A helical minibinder against the histidine kinase NreB

The target is the oxygen sensor histidine kinase NreB from Alteromonadaceae. Its binding site runs along one face of a long N-terminal helix and takes in two acidic residues from a helix much later in the chain.

Target sequence: MTDLATEIENIKALQASLQERLDADQEVLQQLAKRLWAQQESEKAKLSRELHDGIGQLLTGLTRRLQSLSASSPELEALHAIAEMALNDVRQLSRLMSPTILDDLGLKPALNWLCRNLLSDENIEYHTDIMLPSDLPKDISILLFRIAQETLVNAIKHSEADKITLSISYHHHVIRLDILDNGVGFDSKSIEPGIGLSSIRDRAEAFNATLEIDSAVGQGTRTTVTVPV

The binder has 81 residues in three helices and starts as: MSRAERRQRELYRELFEAIPAGAPPRELKRLLEELLEQHERRFPPGGDPPRAREIRRRIETSIRTVEAQDRRVRRVERRAQ

Predicted structure:
Amino acid sequence: MTDLATEIENIKALQASLQERLDADQEVLQQLAKRLWAQQESEKAKLSRELHDGIGQLLTGLTRRLQSLSASSPELEALHAIAEMALNDVRQLSRLMSPTILDDLGLKPALNWLCRNLLSDENIEYHTDIMLPSDLPKDISILLFRIAQETLVNAIKHSEADKITLSISYHHHVIRLDILDNGVGFDSKSIEPGIGLSSIRDRAEAFNATLEIDSAVGQGTRTTVTVPV
Amino acid sequence: MSRAERRQRELYRELFEAIPAGAPPRELKRLLEELLEQHERRFPPGGDPPRAREIRRRIETSIRTVEAQDRRVRRVERRAQ
């Protein structure tokens, strides 16, 4: 009969072997998650180009034809207005799928553009206060942009807020993104995350980031992301 | 040596081989659950010695750790589909 002291040493050694294996597997899983995320971004870029080159060009032509005819009748003026709205919607969708402003000008101008384009027509006041390091990696920039995009879309759809604050701070190699709305809130303990929020949480985990949502009925919603850099 | 004790020795050997070999979490969970079963045959809960209780707790912790990893792997696999 093996004594129990020896068996304790066996289970301790087994646990150490398991922990070593799990640490190695965690890096593999993070790389796989990064590749899957990169594939999703590539698919969005492809769809953005197809939308712009296809439907976008057709609507550009239609809108120009209607503009040239619009003085002829009130009916043609109304059709021109509808076509212009459709063209603007397609352009906005294309830019949101693949925001070239992020690539060309960086995260701060991209977030300011995002707030202007999503919130100005919704009668939502907003304030941005964005402090970023000079050498922000591109994949972290895209992560923060997508989290902000999802958070702002959720606020528009669900919060009934009339004020949103977006802030970024950088201290001691950690970036903190905060988005606060003054909306109706929800009981975050009783609600399961939607598909979009679950996907963003998984992406954040791949970058060792945390995503926390603090909300209560009647108290608005605060979304906080911390990313080590 | 009892039958349960002999099987436990085999299970420890199998686990020490399977973990570094990269066995899937579901297989590790199955082996750990059988290890727990054999341990509880030797030391039924309620009145077991302190060292036997510690071994049981450590086996149970290892099962939960593997379950968490299995959920993580399945989540990644669903996204690939």

Binder helix 1 lies against the target from its N terminus to R21, while helix 3 follows the target from L4 to L36 and also reaches D202 and E205. Each mutant is made from the best design so far and compared with it. All structures and changes in binding described here come from computation, not measurement.

The first mutant carries R to L at position 9 and Q to E at position 69, and its predicted affinity is far lower than that of the starting design. Originally, R9 in binder helix 1 hydrogen bonds to target T2, and Q69 in helix 3 rests against target L22. The mutant cannot be placed reliably on the target. Repulsion between binder E69 and target D25 is a possible cause, but either edit could be responsible.

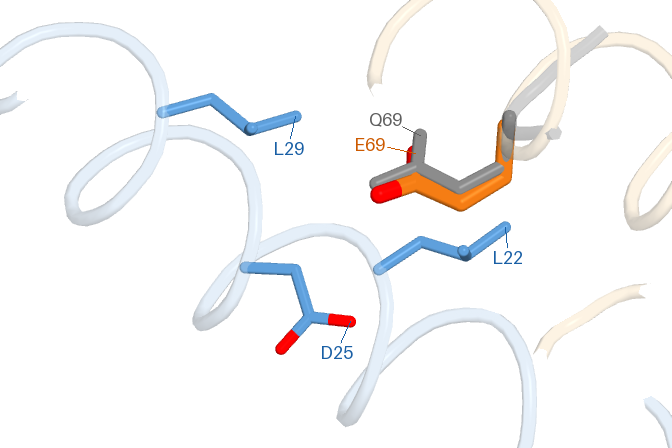
Q to E at position 69 is laid onto the earlier pose near target L22, D25 and L29, with the old side chain gray, the new one orange and target residues blue. Dashes in these pictures mark polar contacts in a single prediction; only those that persist from model to model count as bonds in the text.

The next edits are R to Q at position 9 and I to L at position 59, and predicted binding is essentially unchanged. Binder Q9 keeps the hydrogen bond to target T2, and L59 in helix 3 still meets target I11. Position 9 therefore seems not to need a charge.

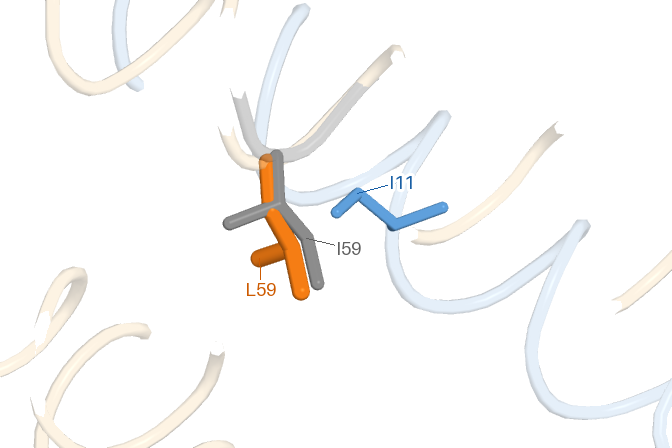
I to L at position 59 is shown beside target I11.

A mutant with R to H at position 9, A to M at position 18 and R to Y at position 79 is predicted to bind about as tightly as the starting design. Binder H9 has no lasting contact, and M18, like the alanine, only grazes target R21. Near the end of helix 3, binder Y79 trades a salt bridge with target D202 for a hydrogen bond and reaches target L36 and W37. Gains and losses may cancel.

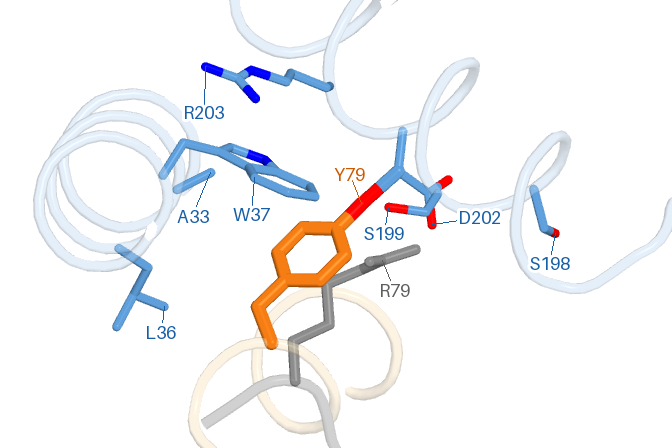
R to Y at position 79 is shown among target L36, W37 and D202.

Between the starting design and a mutant with Y to K at position 12 and V to K at position 66, the predictions favor the starting design by far. Binder Y12 ordinarily covers target E7, N10, I11 and L14, and binder V66 sits against target L18. No dependable bound arrangement emerges for the mutant, plausibly because burying lysine charges against this hydrophobic stripe is costly.

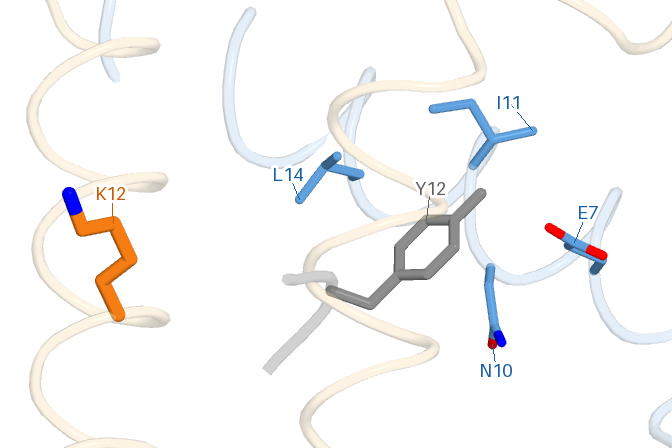
Y to K at position 12 is laid onto the earlier pose beside target E7, N10, I11 and L14.

With P to S at position 24 and V to I at position 76, predicted affinity is similar. Binder loop position 24 gives up a marginal contact with target R21, while I76 covers target L29 and L32 just as valine does. The salt bridge from binder R79 to target D202 also disappears, with no evident net cost.

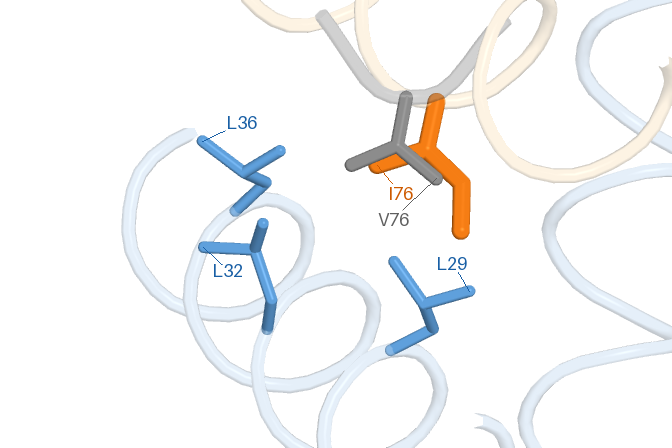
V to I at position 76 is shown with target L29, L32 and L36.

The binder next receives R to A at position 51 and R to E at position 79, with no appreciable change in modelled binding. Early in helix 3, binder A51 retains target L4 but loses A5 and I8. Binder E79 replaces the salt bridge to target D202 with a close approach of like charges. Tolerance of this reversal suggests that the bridge contributes little.

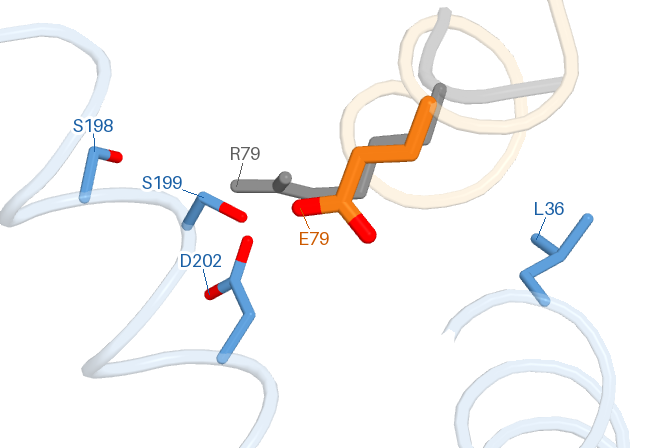
R to E at position 79 is shown near target L36 and D202.

The mutant with Y to R at position 12, A to L at position 18 and P to L at position 49 is expected to bind less tightly than the starting design. It docks differently: binder R12 pairs with target D25 and lies against V28, far from the tyrosine's site. Binder loop residue 49 leaves target L4 and merely brushes target L18 and L22, while binder position 18 has no stable partner. Both mutants that put a charge at position 12 disturb the pose, suggesting that the tyrosine anchors it, although neither isolates that edit.

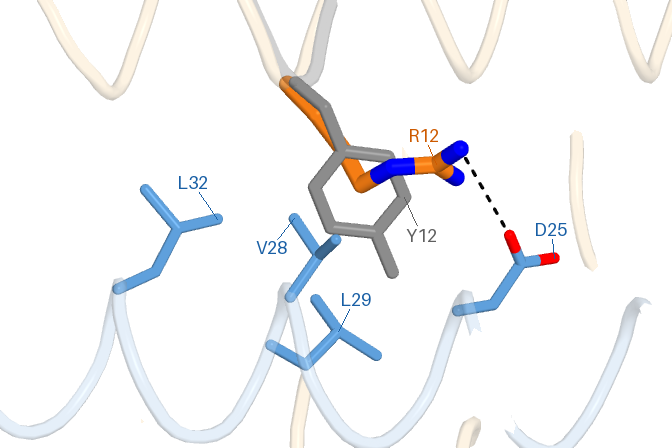
Y to R at position 12 is shown near target D25, V28, L29 and L32, with the old binder laid onto the new pose.

Of the starting design and a mutant with R to L at both positions 51 and 79, the better predicted binder is the mutant. Binder L51 keeps only target L4, as alanine does there. Binder L79 leaves target D202 and settles against target A33, L36 and W37. A compact nonpolar side chain may suit this patch better than tyrosine, which misses A33, though position 51 could also contribute. Both leucines are carried forward, the first edits to be kept.

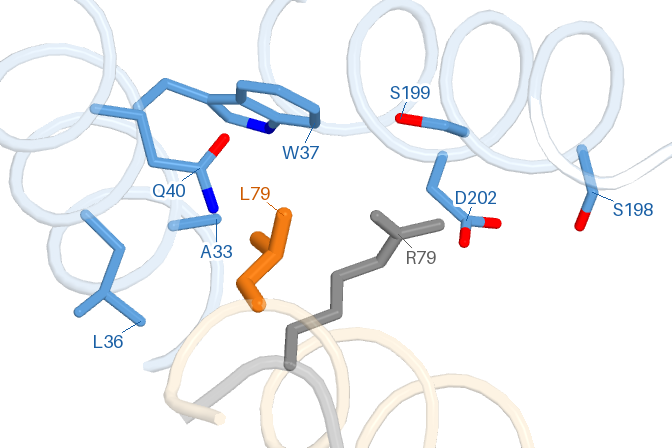
R to L at position 79 is shown with target A33, L36, W37 and D202.

For Q to R at position 8, P to S at position 24 and F to Y at position 43, computed affinity is similar to that of the best design so far. In a binder loop, Y43 preserves the aromatic contact with target L4, while S24 again slips away from target R21. Binder R8 loses the glutamine's hydrogen bond to target E7, and binder R42 loses its salt bridges to target D3 and E7. These polar links appear dispensable in this combination.

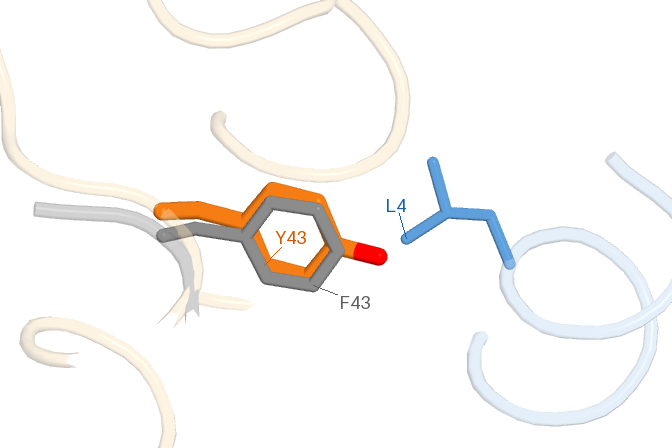
F to Y at position 43 is shown beside target L4.

Three edits follow in helix 3: L to W at position 51, R to Q at position 58 and V to S at position 73. Predicted binding declines. Binder W51 adds target E7 to its contact with L4, but the hydrogen bonds to E7 from binder Q8 and Y12 vanish. Binder Q58 holds target I11 and Q15 while losing K12, and binder S73 scarcely reaches target L29, which valine covers. Thinner packing and disturbance around E7 are both plausible causes.

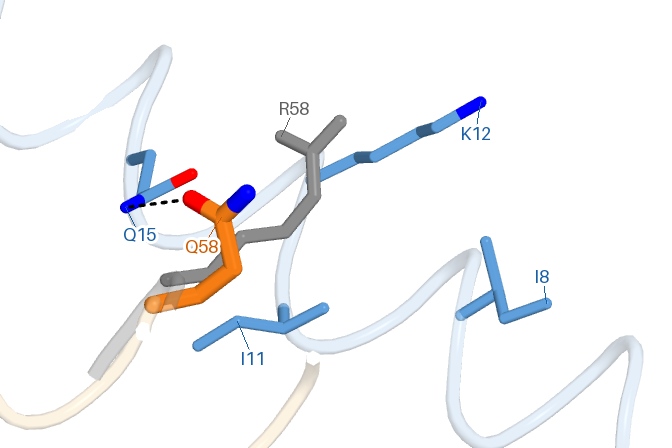
R to Q at position 58 is shown with target I8, I11, K12 and Q15.

A mutant with I to L at position 55, R to Y at position 72 and L to K at position 79 is predicted to bind less tightly than the best design so far. Binder L55 adds target I11 to E7 and I8, and binder Y72 exchanges a salt bridge with target E205 for packing against Q26, L29 and E205. However, binder K79 keeps only W37 of the target's nonpolar patch, and binder Q8 and Y12 disengage from target E7. These losses may outweigh the added packing.

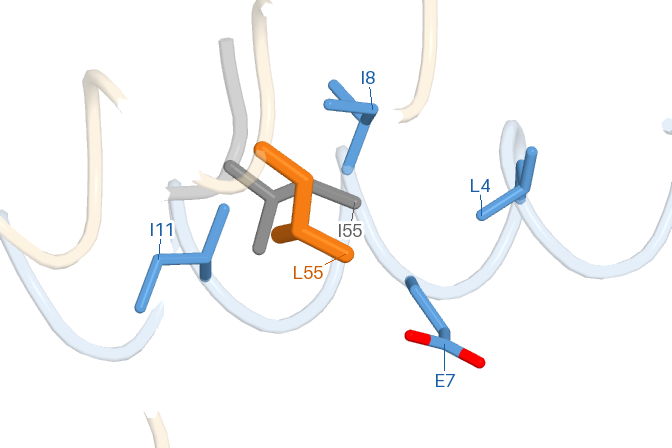
I to L at position 55 is shown among target L4, E7, I8 and I11.

Between the best design so far and a mutant with I to L at position 19, A to Y at position 23 and V to T at position 66, the predictions favor neither. Binder L19 loses target L14 but retains S17, L18 and R21. Binder positions 19 and 23 hydrogen bond to target R21 through the backbone, which may explain why those bonds survive new side chains. Binder T66, similar to valine in size, makes only light contact with target L18 and L22.

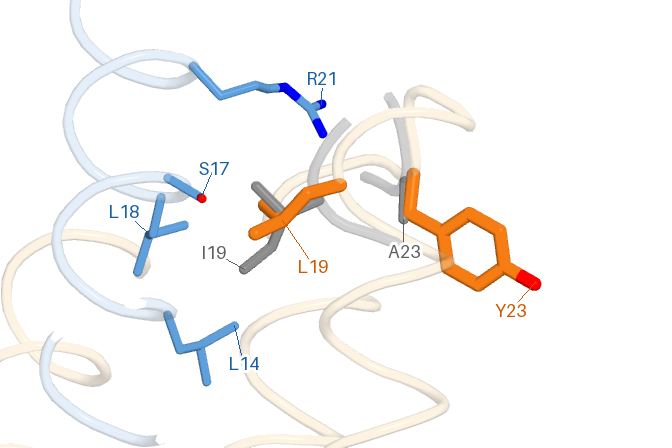
I to L at position 19 and A to Y at position 23 are shown with target L14, S17, L18 and R21.

With P to S at position 24, T to E at position 65 and R to K at position 75, predicted affinity is higher. Binder S24 and E65 stay at the fringe, near target R21 and L22 respectively, and binder K75 keeps the arginine's salt bridges to target D202 and E205. Elsewhere, binder Q69 gains a hydrogen bond to target Q26, and binder R72 loses its bridge to target E205. Contacts at the edited positions do not explain the gain. All three edits are carried forward.

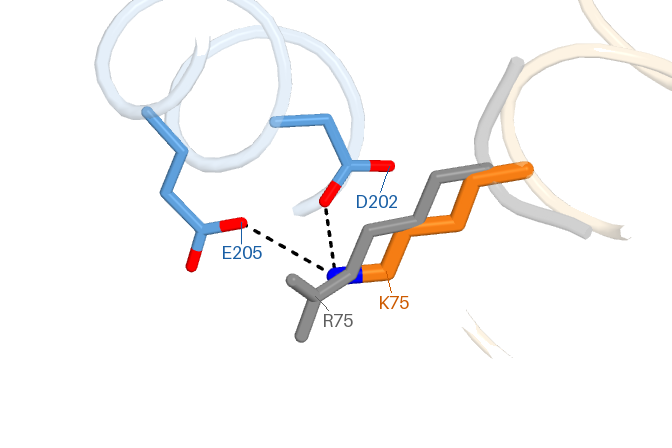
R to K at position 75 is shown with target D202 and E205.

The next edits are Q to H at position 69 and K to R at position 75, and the computed outcome is a decline in binding. Binder H69 stays against target L22 but hydrogen bonds to D25 instead of Q26. Binder R75 keeps the bridge to target D202 and loses E205. Either shift in these polar pairings could account for the decline.

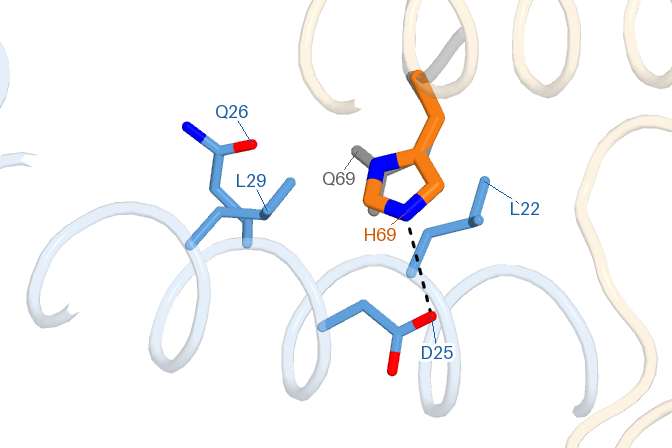
Q to H at position 69 is shown with target L22, D25, Q26 and L29.

The mutant with L to M at position 28, R to M at position 58 and A to V at position 80 is expected to bind less tightly than the best design so far. In binder helix 2, M28 makes fuller contact with target L18, while binder V80 still only skims target L36. Binder M58 preserves the packing and removes a like charge near target K12, but forfeits the side-chain hydrogen bond to target Q15. That bond cannot be the whole explanation at position 58, since the glutamine mutant keeps it and also declines.

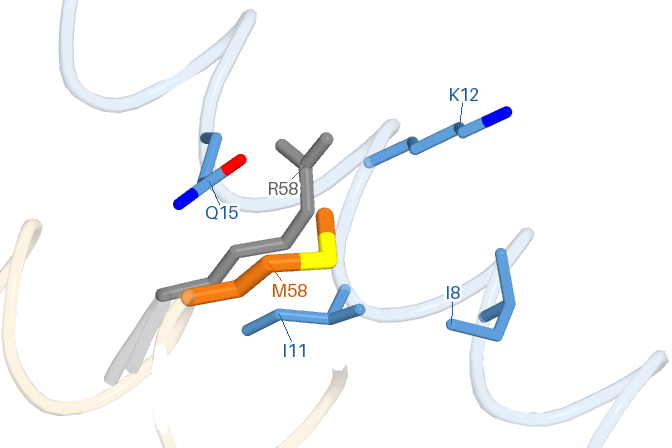
R to M at position 58 is shown with target I8, I11, K12 and Q15.

Of the best design so far and a mutant with K to R at position 75 and L to R at position 79, the better predicted binder is the former. Binder R75 bridges only to target E205, while binder R79 abandons target A33, L36 and W37 to pair with D202. The hydrogen bond from binder Q69 to target Q26 is also lost. This double reversion supports K75 and L79 as a pair without separating their contributions.

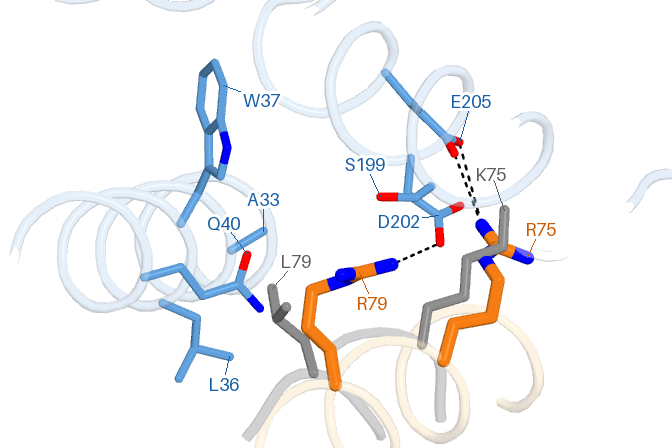
L to R at position 79 and K to R at position 75 are shown with target A33, L36, W37, D202 and E205.

The best design overall carries S24, L51, E65, K75 and L79. It is predicted to bind far better than the starting design, and its interface is modelled with confidence.

Final sequence: MSRAERRQRELYRELFEAIPAGASPRELKRLLEELLEQHERRFPPGGDPPLAREIRRRIETSIREVEAQDRRVRKVERLAQ

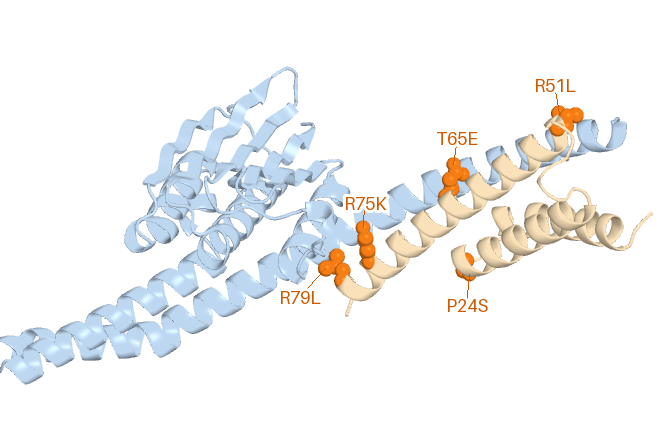
The whole final complex is shown with the target pale blue, the binder pale orange and the side chains that differ from the start as orange spheres.

The predictions favor a binder that covers the target's hydrophobic stripe from end to end. Aromatic Y12 on the binder lies over target I11 and L14, and aliphatic side chains at binder positions 19, 55, 59, 66, 73 and 76 extend the packing, with conservative replacements tolerated at 19, 59, 66 and 76. At position 79, the favored designs place leucine against target A33, L36 and W37. Along the polar margins they pair binder R58 with target Q15, binder Q69 with target Q26, and binder K75 with target D202 and E205.

Because every mutant combines edits, these preferences remain inferences. The predictions argue most strongly against positive charges at positions 12 and 66, and against E69 combined with L9. They also caution against a small polar residue at position 73 and against exchanging the leucine at position 79 for a basic side chain, even one that forms a salt bridge.